# Side-chain substitutions in a minibinder against a ubiquitin-like protein

The starting design is a 75-residue minibinder that lays two helices against the strands and loops of its target, a ubiquitin-like domain-containing protein from Lamiales.

Target sequence: MKLVAELLTGSLFYVEVKEDDTVGDLKREIGDQENLPTDRLIFILDDFYNNRTLMDNNETPLKDYGVRDSSHIYIFFEPADDIDSPTSCPKDSASNEPSSPNAAVT

Starting design: NELEIILRRLRFFFEVRGNRIDKRQLIEQISELIEFNPELAEKLRRVKDKIENLSDDIITIEEFEEIFKEVLEED

This is the structural model for those sequences.
Amino acid sequence: MKLVAELLTGSLFYVEVKEDDTVGDLKREIGDQENLPTDRLIFILDDFYNNRTLMDNNETPLKDYGVRDSSHIYIFFEPADDIDSPTSCPKDSASNEPSSPNAAVT
Amino acid sequence: NELEIILRRLRFFFEVRGNRIDKRQLIEQISELIEFNPELAEKLRRVKDKIENLSDDIITIEEFEEIFKEVLEED
Repeated sequence: MKLVAELLTGSLFYVEVKEDDTVGDLKREIGDQENLPTDRLIFILDDFYNNRTLMDNNETPLKDYGVRDSSHIYIFFEPADDIDSPTSCPKDSASNEPSSPNAAVT
Repeated sequence: NELEIILRRLRFFFEVRGNRIDKRQLIEQISELIEFNPELAEKLRRVKDKIENLSDDIITIEEFEEIFKEVLEED
């Protein structure tokens, strides 16, 4: 299914997800597609009844929030409580990297 | 204008939180907007500074709108 995502600036884009994808899966897809900080994304679903639903549980399937094909998602950001550095070197992920450090030449 | 669009989007953020939020969450949204909108960065930094200078940790939508309008009038 395709969703309409909107940034704070009013920029719109489409993102495609599976029907059984979670909020966390959507965050990864949008962060990958738009080069956004995936771990800092906040999504608010706008339904056509003027209800806004905060999707704050990454483990919850999108459909459980009522996300459907052509749903509109507003994107906000979590506060960064990290150091002033633009890039954190000690641990940039929860070891989700599939590549080996020794395979850089292979 | 672009600042009014930003204000409207931030109203959604307040709305899901009962029209009051931790001001640090609002400051983060403004910080991201500064990165994406260098043309608006000076005004957005003034909004951010005014929010940081508030004594309370919680800001209401009404307080935010007053600060936002104040910065608009400073130019």

On binder helix 1, R9 and E15 form salt bridges with target E6 and R52, respectively, while binder L10, F12, F13 and V16 cover a surface that includes target L8, I42, I44, Y74 and F76. Helix 2 runs past target L8, T9 and F76 through P79, and its E28 and E32 pair with target R40.

All structures and binding effects described here come from computation rather than measurement. Each candidate is made from the best design so far, called the baseline, and compared with it.

## 1. F12H and R17V

Q: What is the predicted verdict on F12H with R17V?

A: Detrimental. In helix 1, F12 rests against target R52 and Y74, while R17 only grazes target L54. The candidate cannot be placed reliably on the target. Histidine may be too polar to replace phenylalanine here, but the two effects cannot be separated. Both substitutions are dropped.

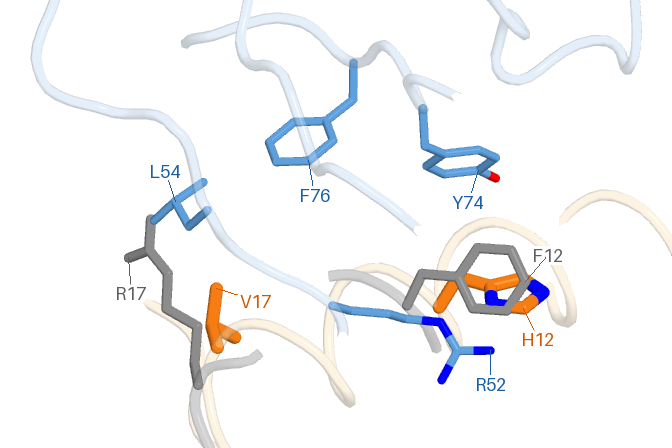
F12H and R17V near target R52, L54, Y74 and F76, with old side chains gray, new ones orange and target residues blue. These views use one predicted model apiece and draw its polar contacts as dashes; some don't hold up in repeat predictions, and the text doesn't count them.

## 2. Q29K

Q: In the computational model, does Q29K tighten or loosen the complex?

A: It loosens the complex. Q29, in helix 2, contacts target L8, F76 and F77 and hydrogen-bonds to the F77 backbone. With lysine, the binder's placement becomes uncertain, perhaps because a charged tip suits this largely nonpolar site less well than a neutral amide. Q29 stays.

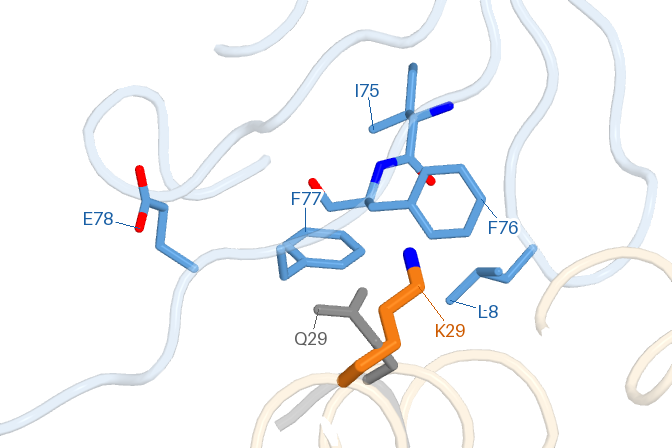
Q29K laid onto the earlier pose, near target L8, F76 and F77.

## 3. D56S

Q: Is D56S predicted to weaken or strengthen binding?

A: Neither; it holds about steady. Neither side chain makes lasting contact with the target from this binder loop, which probably explains why losing the charge matters little. The baseline stands.

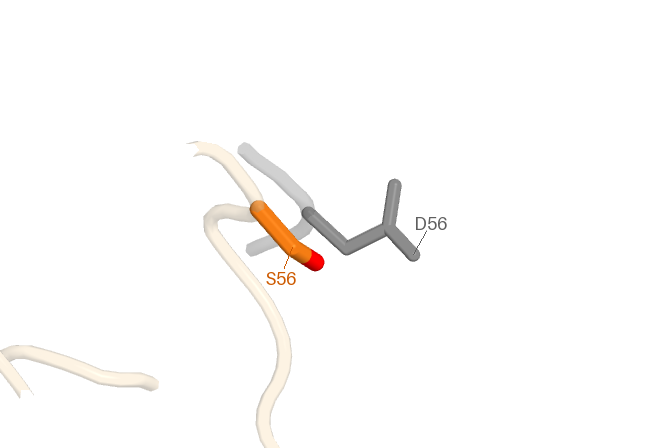
D56S, with no target residue close enough to draw.

## 4. E32M

Q: Does E32M confer improved recognition of the target in the model?

A: Yes, predicted recognition improves. This helix 2 position gives up its salt bridge with target R40 but still lies against target F77. A flexible, nonpolar methionine may suit that aromatic neighbour well enough to outweigh the lost charge pair. E32M is carried forward.

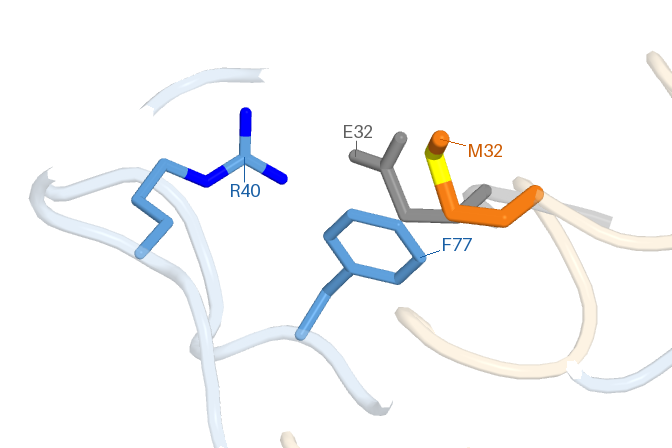
E32M beside target R40 and F77.

## 5. F12Y and L33A

Q: How does the candidate with F12Y and L33A bind compared with the baseline?

A: It is predicted to bind more tightly. Binder Y12 preserves the ring's contacts with target R52 and Y74. In helix 2, the smaller A33 keeps target L8 but lets go of T9. Meanwhile, binder I6 gains target L8 and T9, and binder R9 gains target F76. Trimming position 33 may let helix 1 settle closer, although neither substitution is tested alone. Both join the baseline.

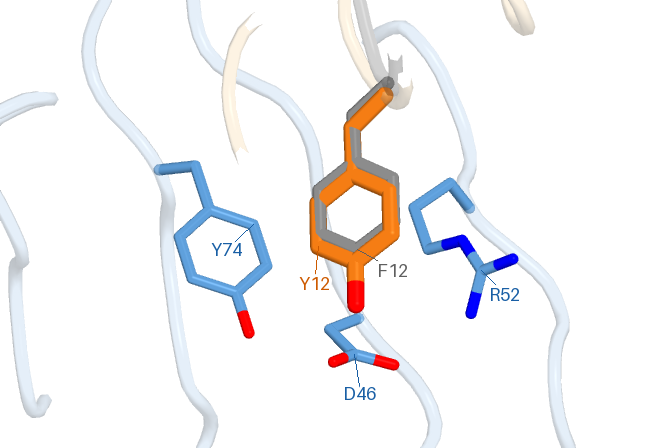
F12Y near target D46, R52 and Y74.

## 6. I6G

Q: What is the computed verdict on I6G?

A: Detrimental. I6 reaches from helix 1 to target L8 and T9, whereas glycine scarcely brushes L8. Lost hydrophobic packing is a likely cause, and glycine also tends to destabilize helices. I6 stays.

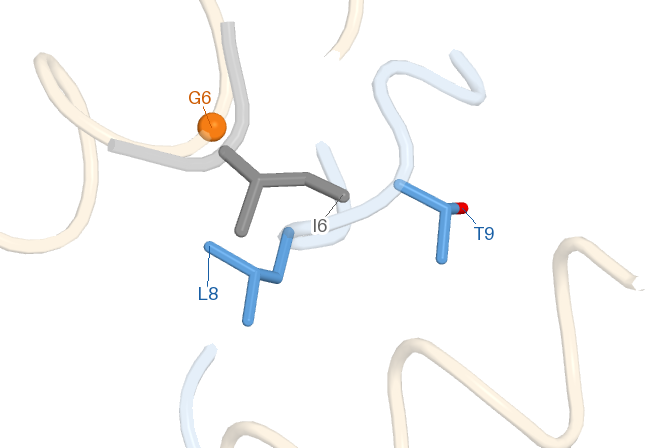
I6G beside target L8 and T9.

## 7. M32L and F36I

Q: Do M32L and F36I tighten or loosen the modelled complex?

A: They loosen it. In helix 2, L32 still meets target F77, but I36 touches only target T9, where F36 spans target L7, L36 and F77. Binder I6 loses target T9 and binder A33 loses target L8, although binder R9 and E15 gain packing against target E6 and R52. Losing the broad aromatic ring is a plausible cause, but M32L may contribute. Neither is kept.

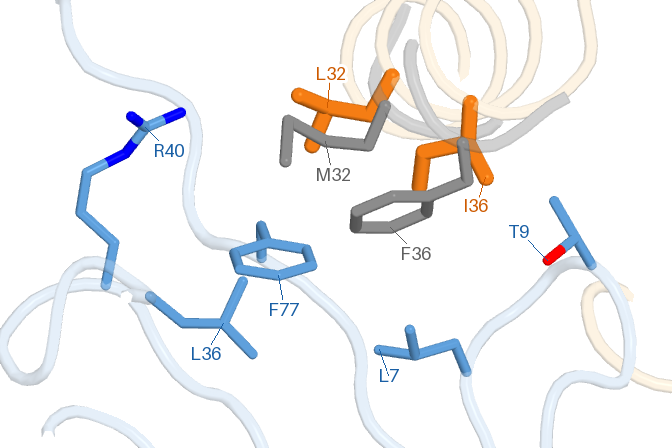
F36I and M32L near target L7, T9, L36, R40 and F77.

## 8. D22Q and E28A

Q: Are D22Q and E28A expected to weaken or strengthen binding?

A: Together they strengthen predicted binding. Binder position 22, in a strand, has no stable target contact before or after. In helix 2, A28 keeps target P79 but loses F77 and the R40 salt bridge. Binder R17 also loses a salt bridge with target E78, while binder R9 gains packing against target E6. These changes, mostly losses, do not explain the improvement. Both substitutions are carried forward.

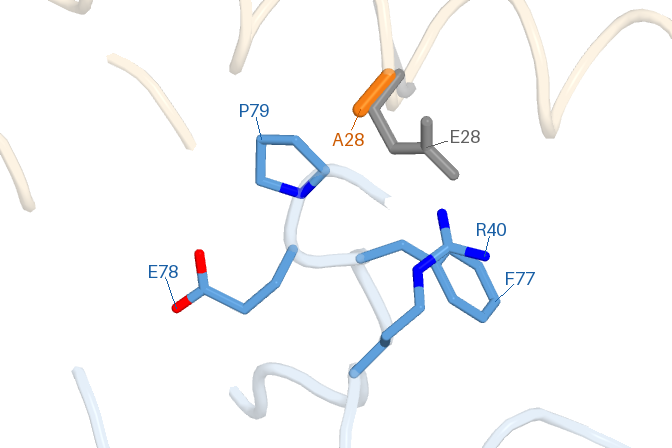
E28A near target R40, F77, E78 and P79.

## 9. Q29F

Q: Does Q29F improve modelled recognition of the target?

A: No, predicted recognition becomes far worse. Phenylalanine still meets target F76 and F77, but its side chain cannot hydrogen-bond to the F77 backbone. Binder I6 loses target L8 and T9, and binder L10 loses target F76, though binder F13 gains target I44. The bulky ring may displace helix 1. Taken with Q29K, this suggests that the site favors glutamine's size and amide. Q29 stays.

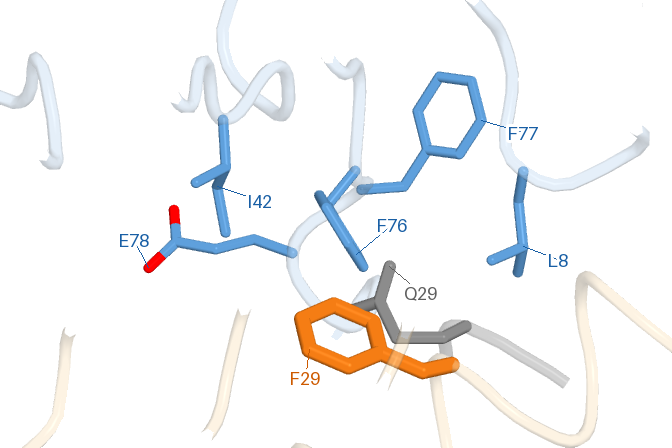
Q29F among target L8, I42, F76, F77 and E78.

## 10. E52R

Q: How does the E52R candidate bind relative to the baseline?

A: It binds more tightly in the model. Binder position 52, in helix 3, makes no persistent target contact with either side chain, so contacts offer no explanation. Longer-range attraction to this acidic target is one possibility. E52R enters the baseline.

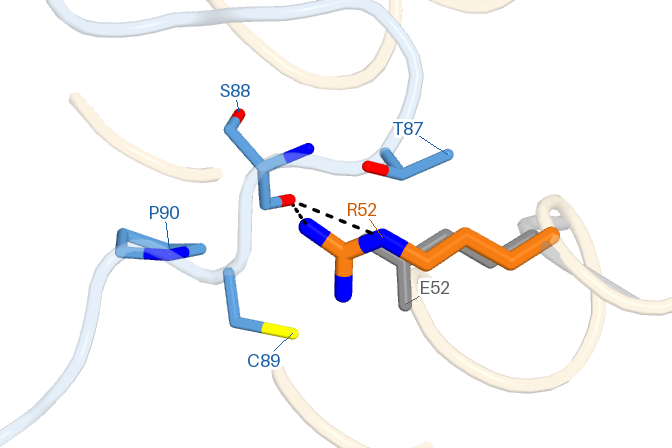
E52R near target T87 through P90, with the old binder laid onto the new pose.

## 11. N37A

Q: What verdict does the model give on N37A?

A: Essentially neutral. N37 sits in a binder loop with no regular target partner, and alanine only skims target T9. The pose shifts without a clear benefit, and the baseline stands.

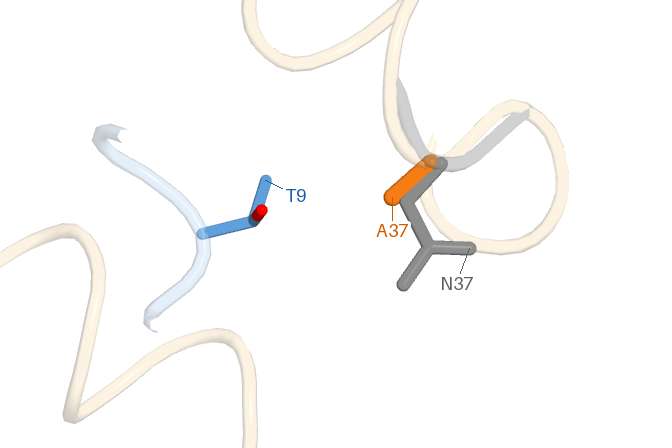
N37A near target T9, with the old binder laid onto the new pose.

## 12. Q25M and S31N

Q: Do Q25M and S31N tighten or loosen the computed complex?

A: Neither; it is predicted to be about as tight. In helix 2, M25 keeps target P79 and adds E78, while position 31 remains without a lasting target contact. Binder L10 also picks up target L8. The extra packing brings no evident gain, and neither substitution is kept.

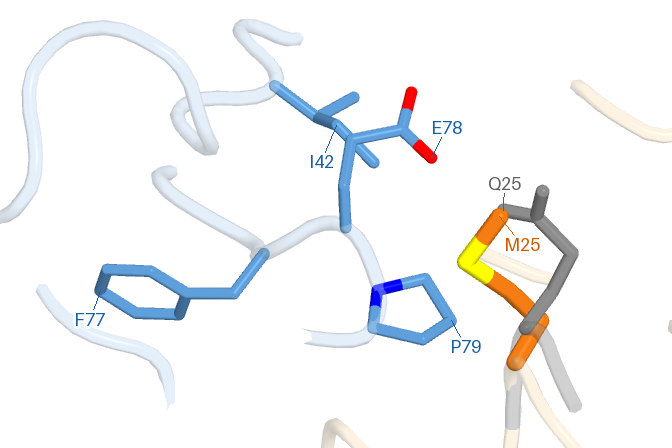
Q25M near target I42, F77, E78 and P79.

## 13. A28E

Q: Does A28E weaken or strengthen predicted binding?

A: Neither; it is roughly steady. Glutamate keeps target P79 and recovers both F77 and the R40 salt bridge, so that bridge appears to add little. This hints that D22Q contributes to the gain in candidate 8, though the baseline has changed in between. A28 stays.

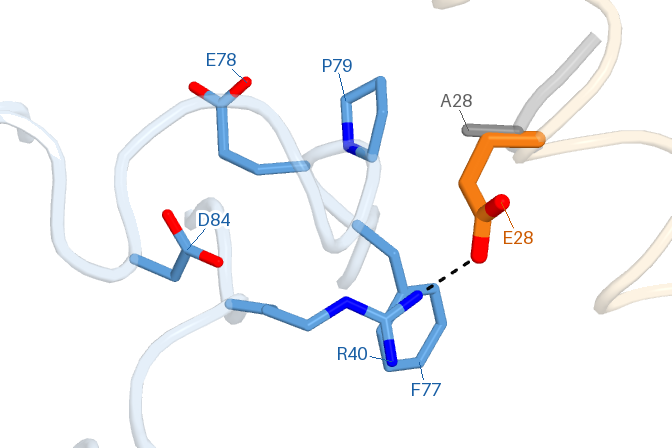
A28E near target R40, F77, E78, P79 and D84.

## 14. R52M

Q: Does the binder substitution R52M confer improved recognition in the model?

A: No, predicted recognition worsens. Neither side chain engages the target consistently, and a new contact between binder L10 and target L8 does not explain the decline. Arginine outperforms both glutamate and methionine here, which is consistent with a benefit from positive charge. Binder R52 stays.

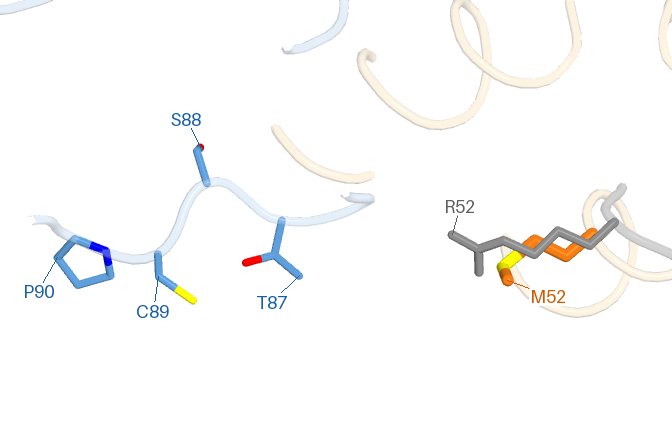
R52M near target T87, S88, C89 and P90.

## 15. Q25M

Q: How does a candidate with Q25M alone bind compared with the baseline?

A: It is predicted to bind about as well. Methionine again adds target E78 to the existing P79 contact. Unlike M32, it meets no aromatic partner, which may be why a nonpolar side chain gains little here. Q25 stays.

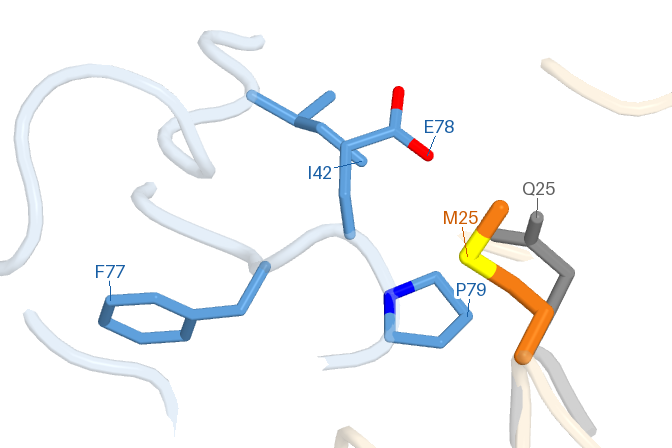
Q25M beside target I42, F77, E78 and P79.

## 16. Q25M and E35K

Q: What is the predicted verdict on Q25M with E35K?

A: About neutral. Binder M25 lies against target E78 and P79, while binder R24 loses its hold on P79. Position 35, in helix 2, has no stable target partner with either charge, and the result suggests that positive charge does not help everywhere. Neither substitution is kept.

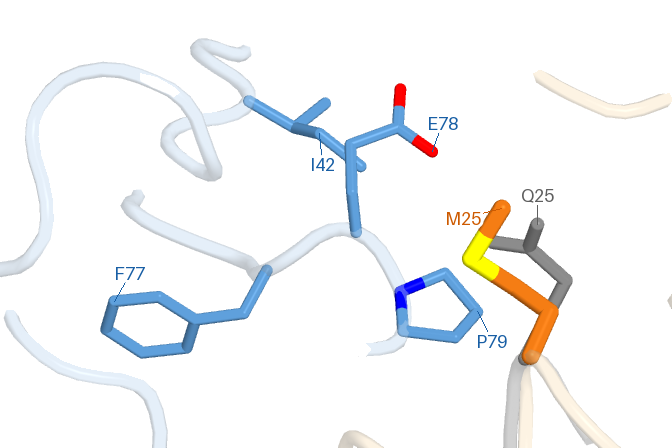
Q25M with target I42, F77, E78 and P79.

## What the target wants from a binder

The best design is candidate 10, which carries F12Y, D22Q, E28A, E32M, L33A and E52R. It is predicted to bind far better than the starting design, and its interface is modelled with confidence.

Final design: NELEIILRRLRYFFEVRGNRIQKRQLIAQISMAIEFNPELAEKLRRVKDKIRNLSDDIITIEEFEEIFKEVLEED

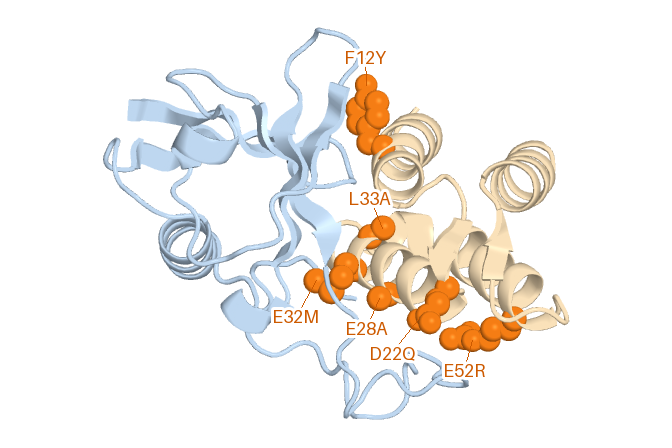
The final complex, with the target pale blue, the binder pale orange and side chains that differ from the start as orange spheres.

On helix 1, the predictions favor a hydrophobic I6 against target L8 and T9, and accept phenylalanine or tyrosine at position 12 against target R52 and Y74. Binder L10, F13 and V16 supply further nonpolar packing, and binder R9 and E15 pair with target E6 and R52, although these five positions are never varied.

On helix 2, the predictions favor Q29 with its hydrogen bond to the target F77 backbone, and methionine over glutamate at position 32. A small A33 beside target L8 and an aromatic F36 across target L7, T9, L36 and F77 also appear favorable, on evidence from paired substitutions only. Binder positions 25 and 28, by target P79, are tolerant, and salt bridges to target R40 look dispensable. Outside the direct contacts, arginine is preferred at binder position 52.

The predictions argue against glycine at binder position 6, and against lysine or, above all, phenylalanine at position 29. They also disfavor the pairs F12H with R17V and M32L with F36I.